# Reading the interface between a minibinder and an HMA domain

The surface we are looking at has two parts: a stretch of β-sheet and, beside it, a helix with its neighbouring loops. It belongs to an HMA domain-containing protein from Chitinophagaceae, and our binder, a 94-residue miniprotein, covers it with an N-terminal loop and several helices.

Here is the target: MHILVFKTNLEDMGLVHHAGRLLNPMSGIHRWNVDLHDNDNILRIEADLLVSPRQVEHLLQSAGFECEELAD

And here is the starting binder: SYKREWKDDDPAVMLQNLMNKQMNRNPKKMDEFFSKYMGGGKGAYSDKKIDEIAEELMALLKEAAEASKELLEKYEKHKEAFKEMIKELIKKSQ

The two are predicted to dock like this:
């Protein structure tokens, strides 16, 4: 298990809902949330070690969302 | 570092977890709710309408919470906070 953290533009519940339609079927994701009160709309994902940040970025970017892993 | 924090007892996190659970349980109802009220081009809702919309979402989340006694207890304990957060998020999206 590791926690992946991303900056996103998921700024309201509707956008979070759409992202959830993409994230929820993804194998290896155990849970995720978005902090809607953060200017960066931080997405946190708890996932199996085989789930890479690039897979999450590609999934969301392909749907038109901004998604960039935070290196901190 | 926020990268390593995961706060399970935060009501905002609990609300998101319930929303995710209902999304997995009944995605069609969740899609219909968000399409009806949260799509682009919607006008500003009155305070009374926002309360009604929030109650509709709370009813959907209760369906997911009824999956276990533990989830239902958390739902009932925090439902006032959940509804207020939902109302604030609806106002923000206008």
């Amino acid at each position: 298990m590791h926690i992946l953290v991303f900056k996103t533009n998921l700024e309201d519940m509707g956008l979070v809902h759409h992202a959830g339609r993409l994230l929820n079927p993804m194998s290896g994701i155990h849970r995720w949330n978005v902090d809607l009160h953060d200017n960066d709309n931080i997405l946190r994902i708890e996932a199996d070690l085989l789930v890479s940040p690039r897979q999450v970025e590609h999934l969301l970017q392909s749907a038109g969302f901004e998604c960039e892993e935070l290196a901190d | 570092s926020y990268k390593r924090e995961w706060k399970d007892d935060d009501p905002a996190v609990m609300l998101q977890n319930l929303m995710n659970k209902q999304m997995n349980r009944n995605p069609k109802k969740m899609d219909e709710f968000f399409s009806k009220y949260m799509g682009g081009g919607k006008g500003a809702y009155s305070d009374k309408k926002i309360d009604e919309i929030a109650e509709e979402l709370m009813a959907l989340l209760k369906e997911a919470a009824e999956a276990s006694k533990e989830l239902l207890e958390k739902y009932e304990k925090h439902k006032e906070a959940f509804k207020e957060m939902i109302k604030e998020l609806i106002k923000k999206s206008q």

Nobody has measured binding here; every structure and outcome comes from a structure prediction model. Each mutant is made from, and compared with, the working design, meaning the best one so far. Mutations are always in the binder.

## D8E, M23Y and D31Y

With D8E, M23Y and D31Y, predicted affinity decreases sharply. Originally, the binder's loop residue D8 forms a salt bridge with target R31, while M23 in helix 1 and D31 in helix 2 both engage target H17 and R21. The model cannot place this mutant reliably. Two tyrosines may crowd that patch, but we cannot separate the three mutations.

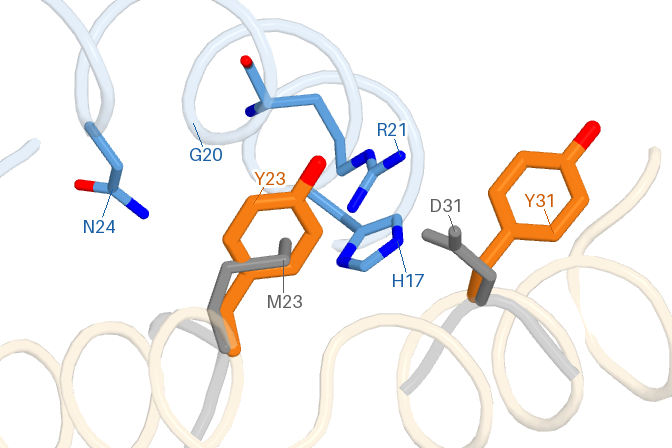
M23Y and D31Y, overlaid on the earlier pose, near target H17, R21 and N24, with old side chains gray, new ones orange and target residues blue. The close-ups each come from a single predicted structure, whose polar contacts are dashed; a bond that most other predictions lack is treated as absent in the text.

## D31E

D31E alone makes the modelled interaction weaker. Aspartate hydrogen-bonds to target H17 and rests against target R21, pairing with its charge. Glutamate keeps only the salt bridge. The charge is unchanged, so the extra methylene probably puts the carboxylate out of position to serve both partners.

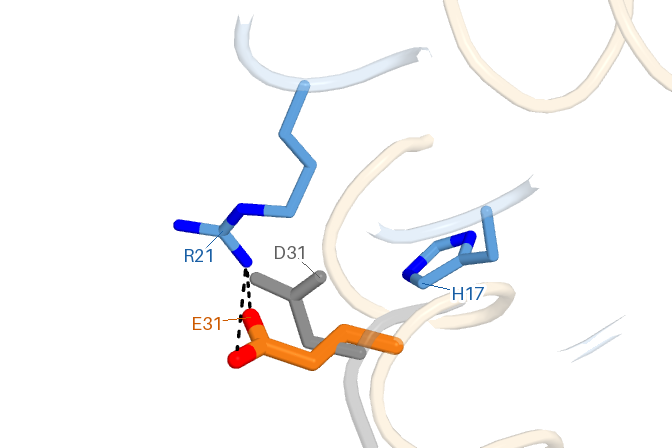
D31E beside target H17 and R21.

## K3D, M23F and L89F

Predicted affinity decreases with K3D, M23F and L89F. Beforehand, the binder's loop residue K3 grazes target V5 and L70, M23 lies on target H17 and R21, and L89 in helix 4 meets target M13 and L36. No dependable pose emerges, so the cause stays open.

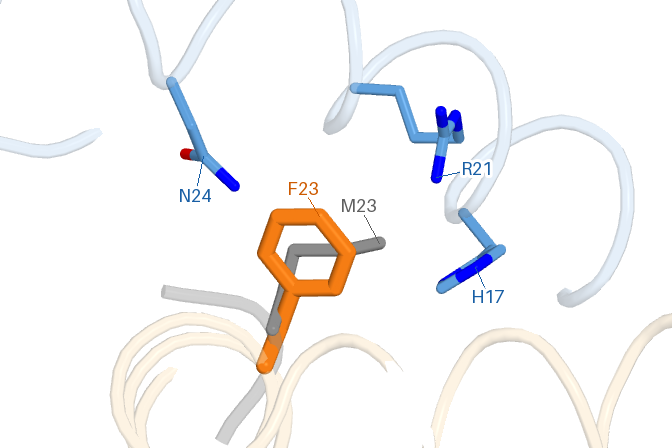
M23F beside target H17, R21 and N24.

## K3R, W6F and A44V

With K3R, W6F and A44V, the modelled interaction gets stronger. The new arginine settles against target V5 and L70 and makes a backbone hydrogen bond to target R44. Phenylalanine keeps tryptophan's contacts with target R31, W32 and R44, and adds I3, N33, I45 and E46, perhaps because a smaller ring seats better on the sheet. Binder position 44, in a loop, has no lasting target contact either way. We cannot credit any one mutation, and all three enter the working design.

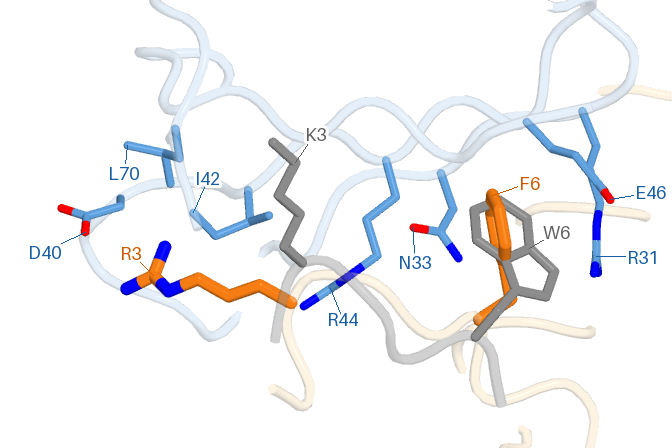
W6F and K3R among target R31, N33, R44, E46 and L70.

## R3A and F6L

R3A with F6L weakens the modelled interaction. Alanine preserves the backbone bond to target R44 but gives up V5 and L70. Leucine no longer reaches target I3, W32 or I45. Binder Y2 picks up contacts, apparently too little to compensate. Being hydrophobic may not suffice at position 6, where a flat ring offers more surface.

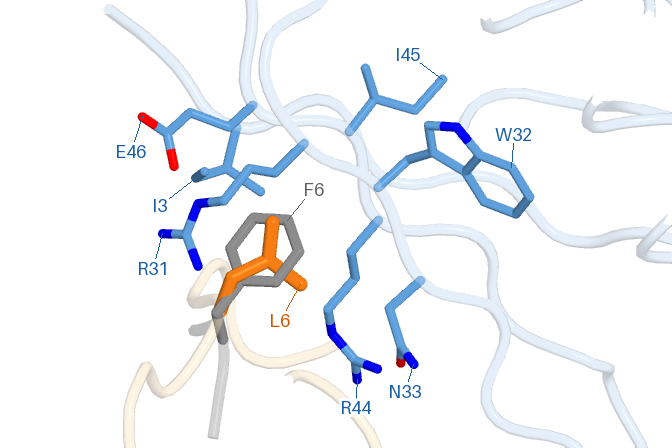
F6L among target I3, W32, R44 and I45.

## R3W, F34G and L89V

Combine R3W, F34G and L89V, and predicted affinity decreases steeply, leaving no trustworthy pose. In the working design, F34 in helix 2 covers target M13, G14 and H17. Glycine removes that ring and tends to destabilise helices. That is a plausible cause, though the packing of binder R3 and L89 is altered too.

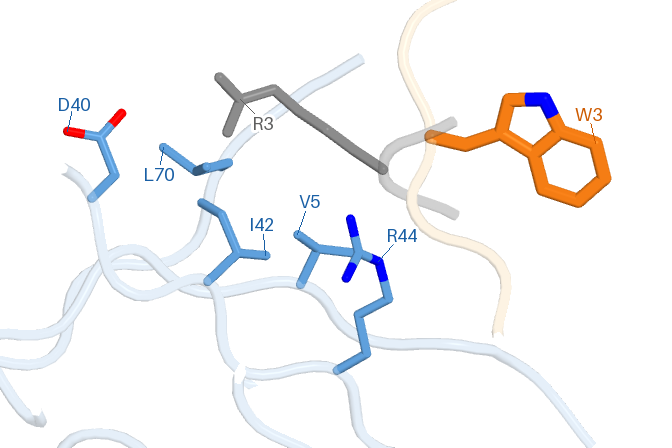
R3W, overlaid on the earlier pose, near target V5, R44 and L70.

## F6N and D31S

The modelled interaction gets much weaker with F6N and D31S. Asparagine puts a small polar group where the ring lay across the target's sheet, and serine removes the charge that paired with target R21. The binder's placement becomes uncertain, possibly because both parts of the interface suffer at once.

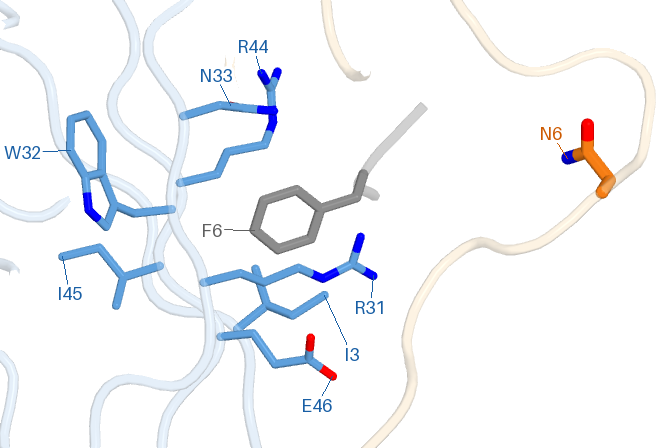
F6N, overlaid on the earlier pose, near target I3, W32 and R44.

## M30E and F34V

M30E and F34V, both in helix 2, bring a large decrease in predicted affinity. Methionine only brushes target H17, whereas glutamate gains a salt bridge to target R21. But valine retains just target H17, losing M13 and G14, and binder Q16 and N20 lose contacts with the sheet. The new charge pair seems a poor exchange for that packing.

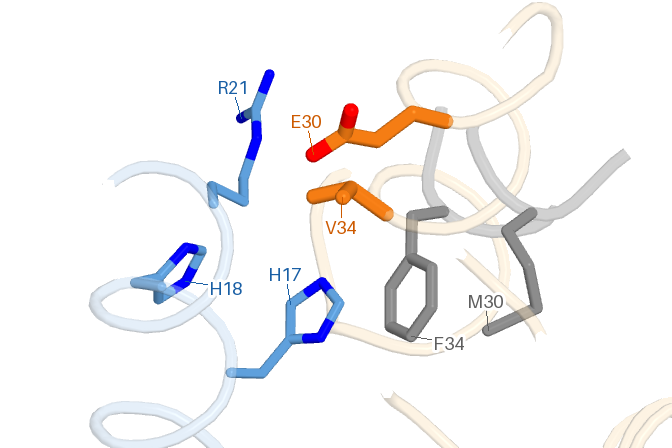
F34V and M30E near target H17, H18 and R21, with the old binder overlaid on the new pose.

## E5K and F6D

With E5K and F6D, the modelled interaction becomes far weaker. Binder E5 holds target R44 through a backbone bond, which lysine could in principle keep. Aspartate, however, replaces a well-packed ring with a charge that is costly to bury. That makes F6D the likelier cause, although we have no reliable pose to check.

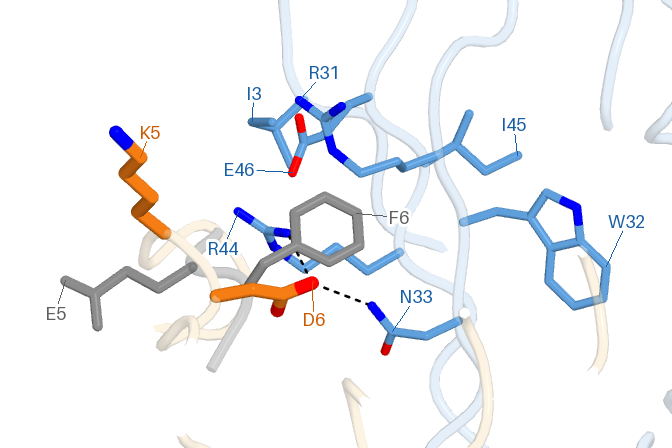
F6D and E5K near target R31, W32, R44 and E46.

## D31H

D31H by itself greatly decreases predicted affinity, and the model no longer settles on a pose. Histidine is bulkier than aspartate and mostly neutral, so it cannot reproduce the salt bridge to target R21. Taken with D31E, this suggests that target H17 and R21 prefer a short, acidic partner.

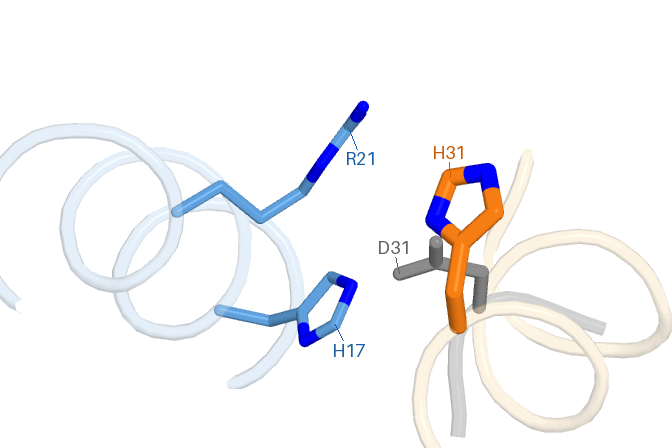
D31H beside target H17 and R21.

## L89D

L89D by itself increases predicted affinity. Leucine lies against target M13 and L36. Aspartate leaves L36, contacts target D12 and M13, and hydrogen-bonds to the M13 backbone. Notice that M13 begins a target helix, where free backbone NH groups typically welcome a carboxylate. That may outweigh both the repulsion from target D12 and the loss of binder N20's hydrogen bond to target W32. We carry L89D forward.

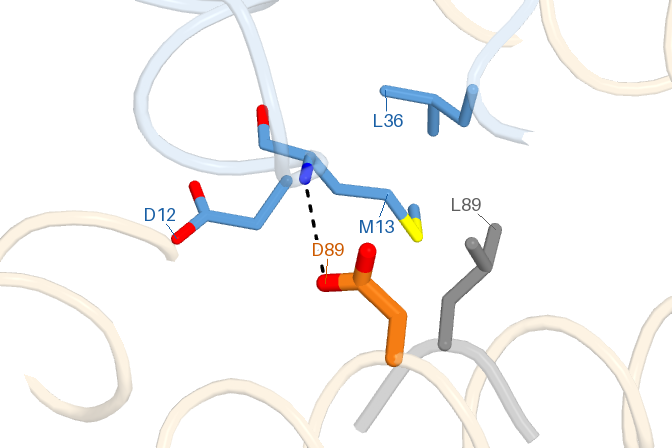
L89D beside target D12, M13 and L36.

## R4K

R4K leaves predicted affinity essentially unchanged. In the binder's loop, arginine hydrogen-bonds to the backbone of target I3 and touches V5 and D72. Lysine leans on target I3 and V5 and forms a salt bridge with D72. The trade looks even, and the working design keeps arginine.

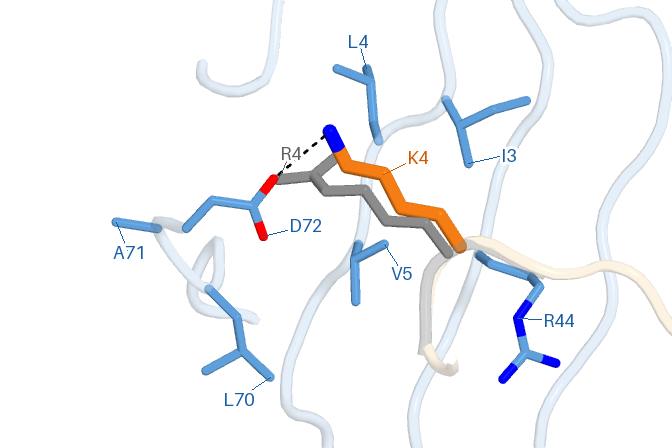
R4K among target I3, V5 and D72.

## D8L and S93E

D8L and S93E make the modelled interaction much weaker, with no convincing pose. Leucine cannot maintain the salt bridge to target R31. In helix 4, glutamate introduces negative charge where serine skims target D12. Either change could be responsible.

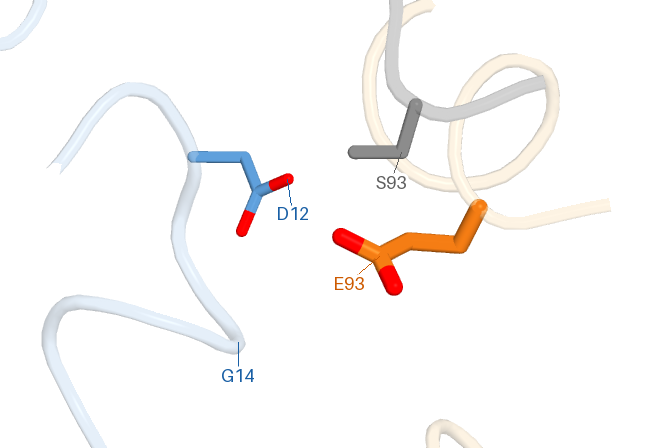
S93E near target D12 and G14.

## F6E, Q16L and N20V

Predicted affinity decreases markedly with F6E, Q16L and N20V, and the binder shifts. Glutamate at position 6 finds no stable contact. In helix 1, leucine trades glutamine's hold on target N33 and V34, including a backbone hydrogen bond, for target M13, V16 and L36. Valine stays against target W32 but lacks asparagine's bond to target N24. Together, these changes probably loosen the grip on the sheet.

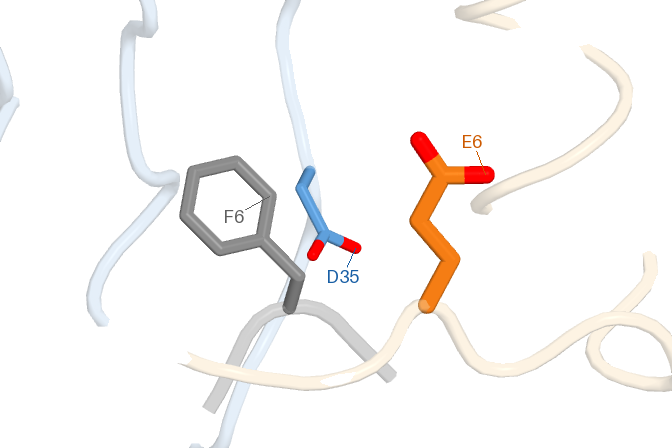
F6E and target D35, with the old binder overlaid on the new pose.

## R3Q, E5H and I86L

R3Q, E5H and I86L give a weaker modelled interaction. In the current working design, R3 forms salt bridges with target D38 and D40; glutamine keeps only the backbone bond to target R44. Histidine loses position 5's backbone bond to that same residue. In helix 4, leucine hardly reaches target M13, where isoleucine sits snugly. Each loss may contribute.

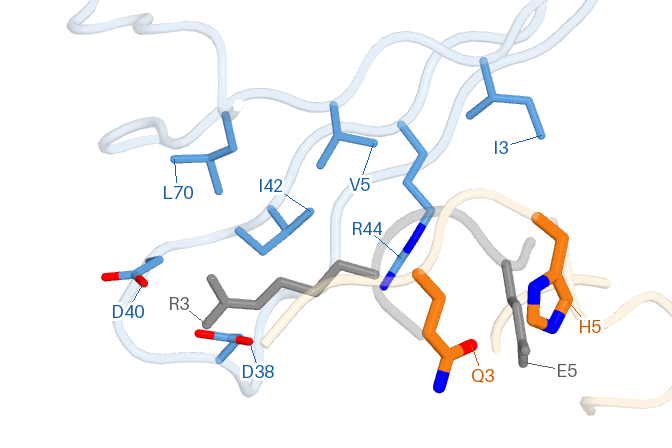
R3Q and E5H near target D38, D40 and R44.

## M38Y and S93A

M38Y and S93A give a stronger modelled interaction. In helix 2, methionine only grazes target G14, while tyrosine spreads across target D12, M13 and G14. Alanine fits against target D12 more closely than serine does, and binder L15 and K92 also gain contacts on this patch. Fuller coverage of the start of the target helix is a likely explanation. Both mutations join the working design, their shares unresolved.

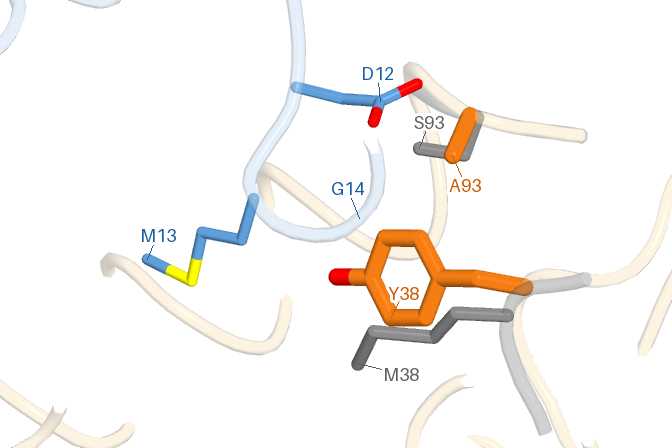
M38Y and S93A beside target D12, M13 and G14.

## What this target wants from a binder

The best design overall carries K3R, W6F, M38Y, A44V, L89D and S93A. Its interface is confidently modelled, and its predicted affinity is far above that of the start.

Here is its sequence: SYRREFKDDDPAVMLQNLMNKQMNRNPKKMDEFFSKYYGGGKGVYSDKKIDEIAEELMALLKEAAEASKELLEKYEKHKEAFKEMIKEDIKKAQ

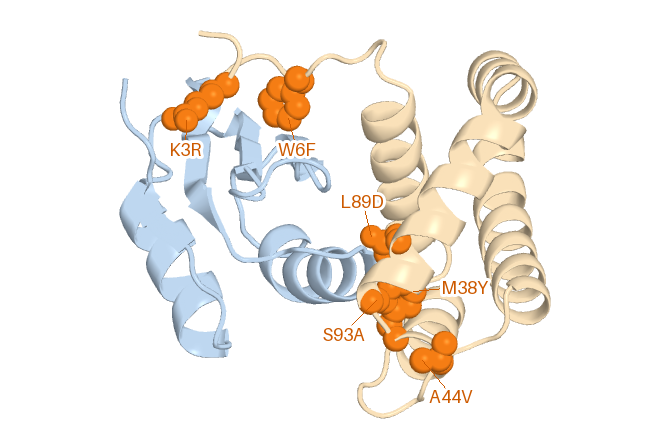
The final complex, with the target pale blue, the binder pale orange and side chains that differ from the start as orange spheres.

On the target's sheet, the predictions favor a binder loop whose positions 3 to 5 make backbone hydrogen bonds with target I3 and R44. They favor arginine at 3, arginine or lysine at 4, phenylalanine at 6 and aspartate at 8 facing target R31, with binder Q16 and N20 resting on target W32 to V34.

Along the target's helix, they favor binder M23 and a short acid, D31, against target H17 and R21. Around target D12 to G14, they favor aromatic rings at binder positions 34 and 38, isoleucine at 86, alanine at 93, and aspartate at 89 to meet the target backbone.

They argue against polar or charged residues at binder position 6, small side chains at 34, and lengthening or neutralising the acid at 31. Only positions 4, 31 and 89 are tested by single mutations, so we should hold the other preferences more loosely.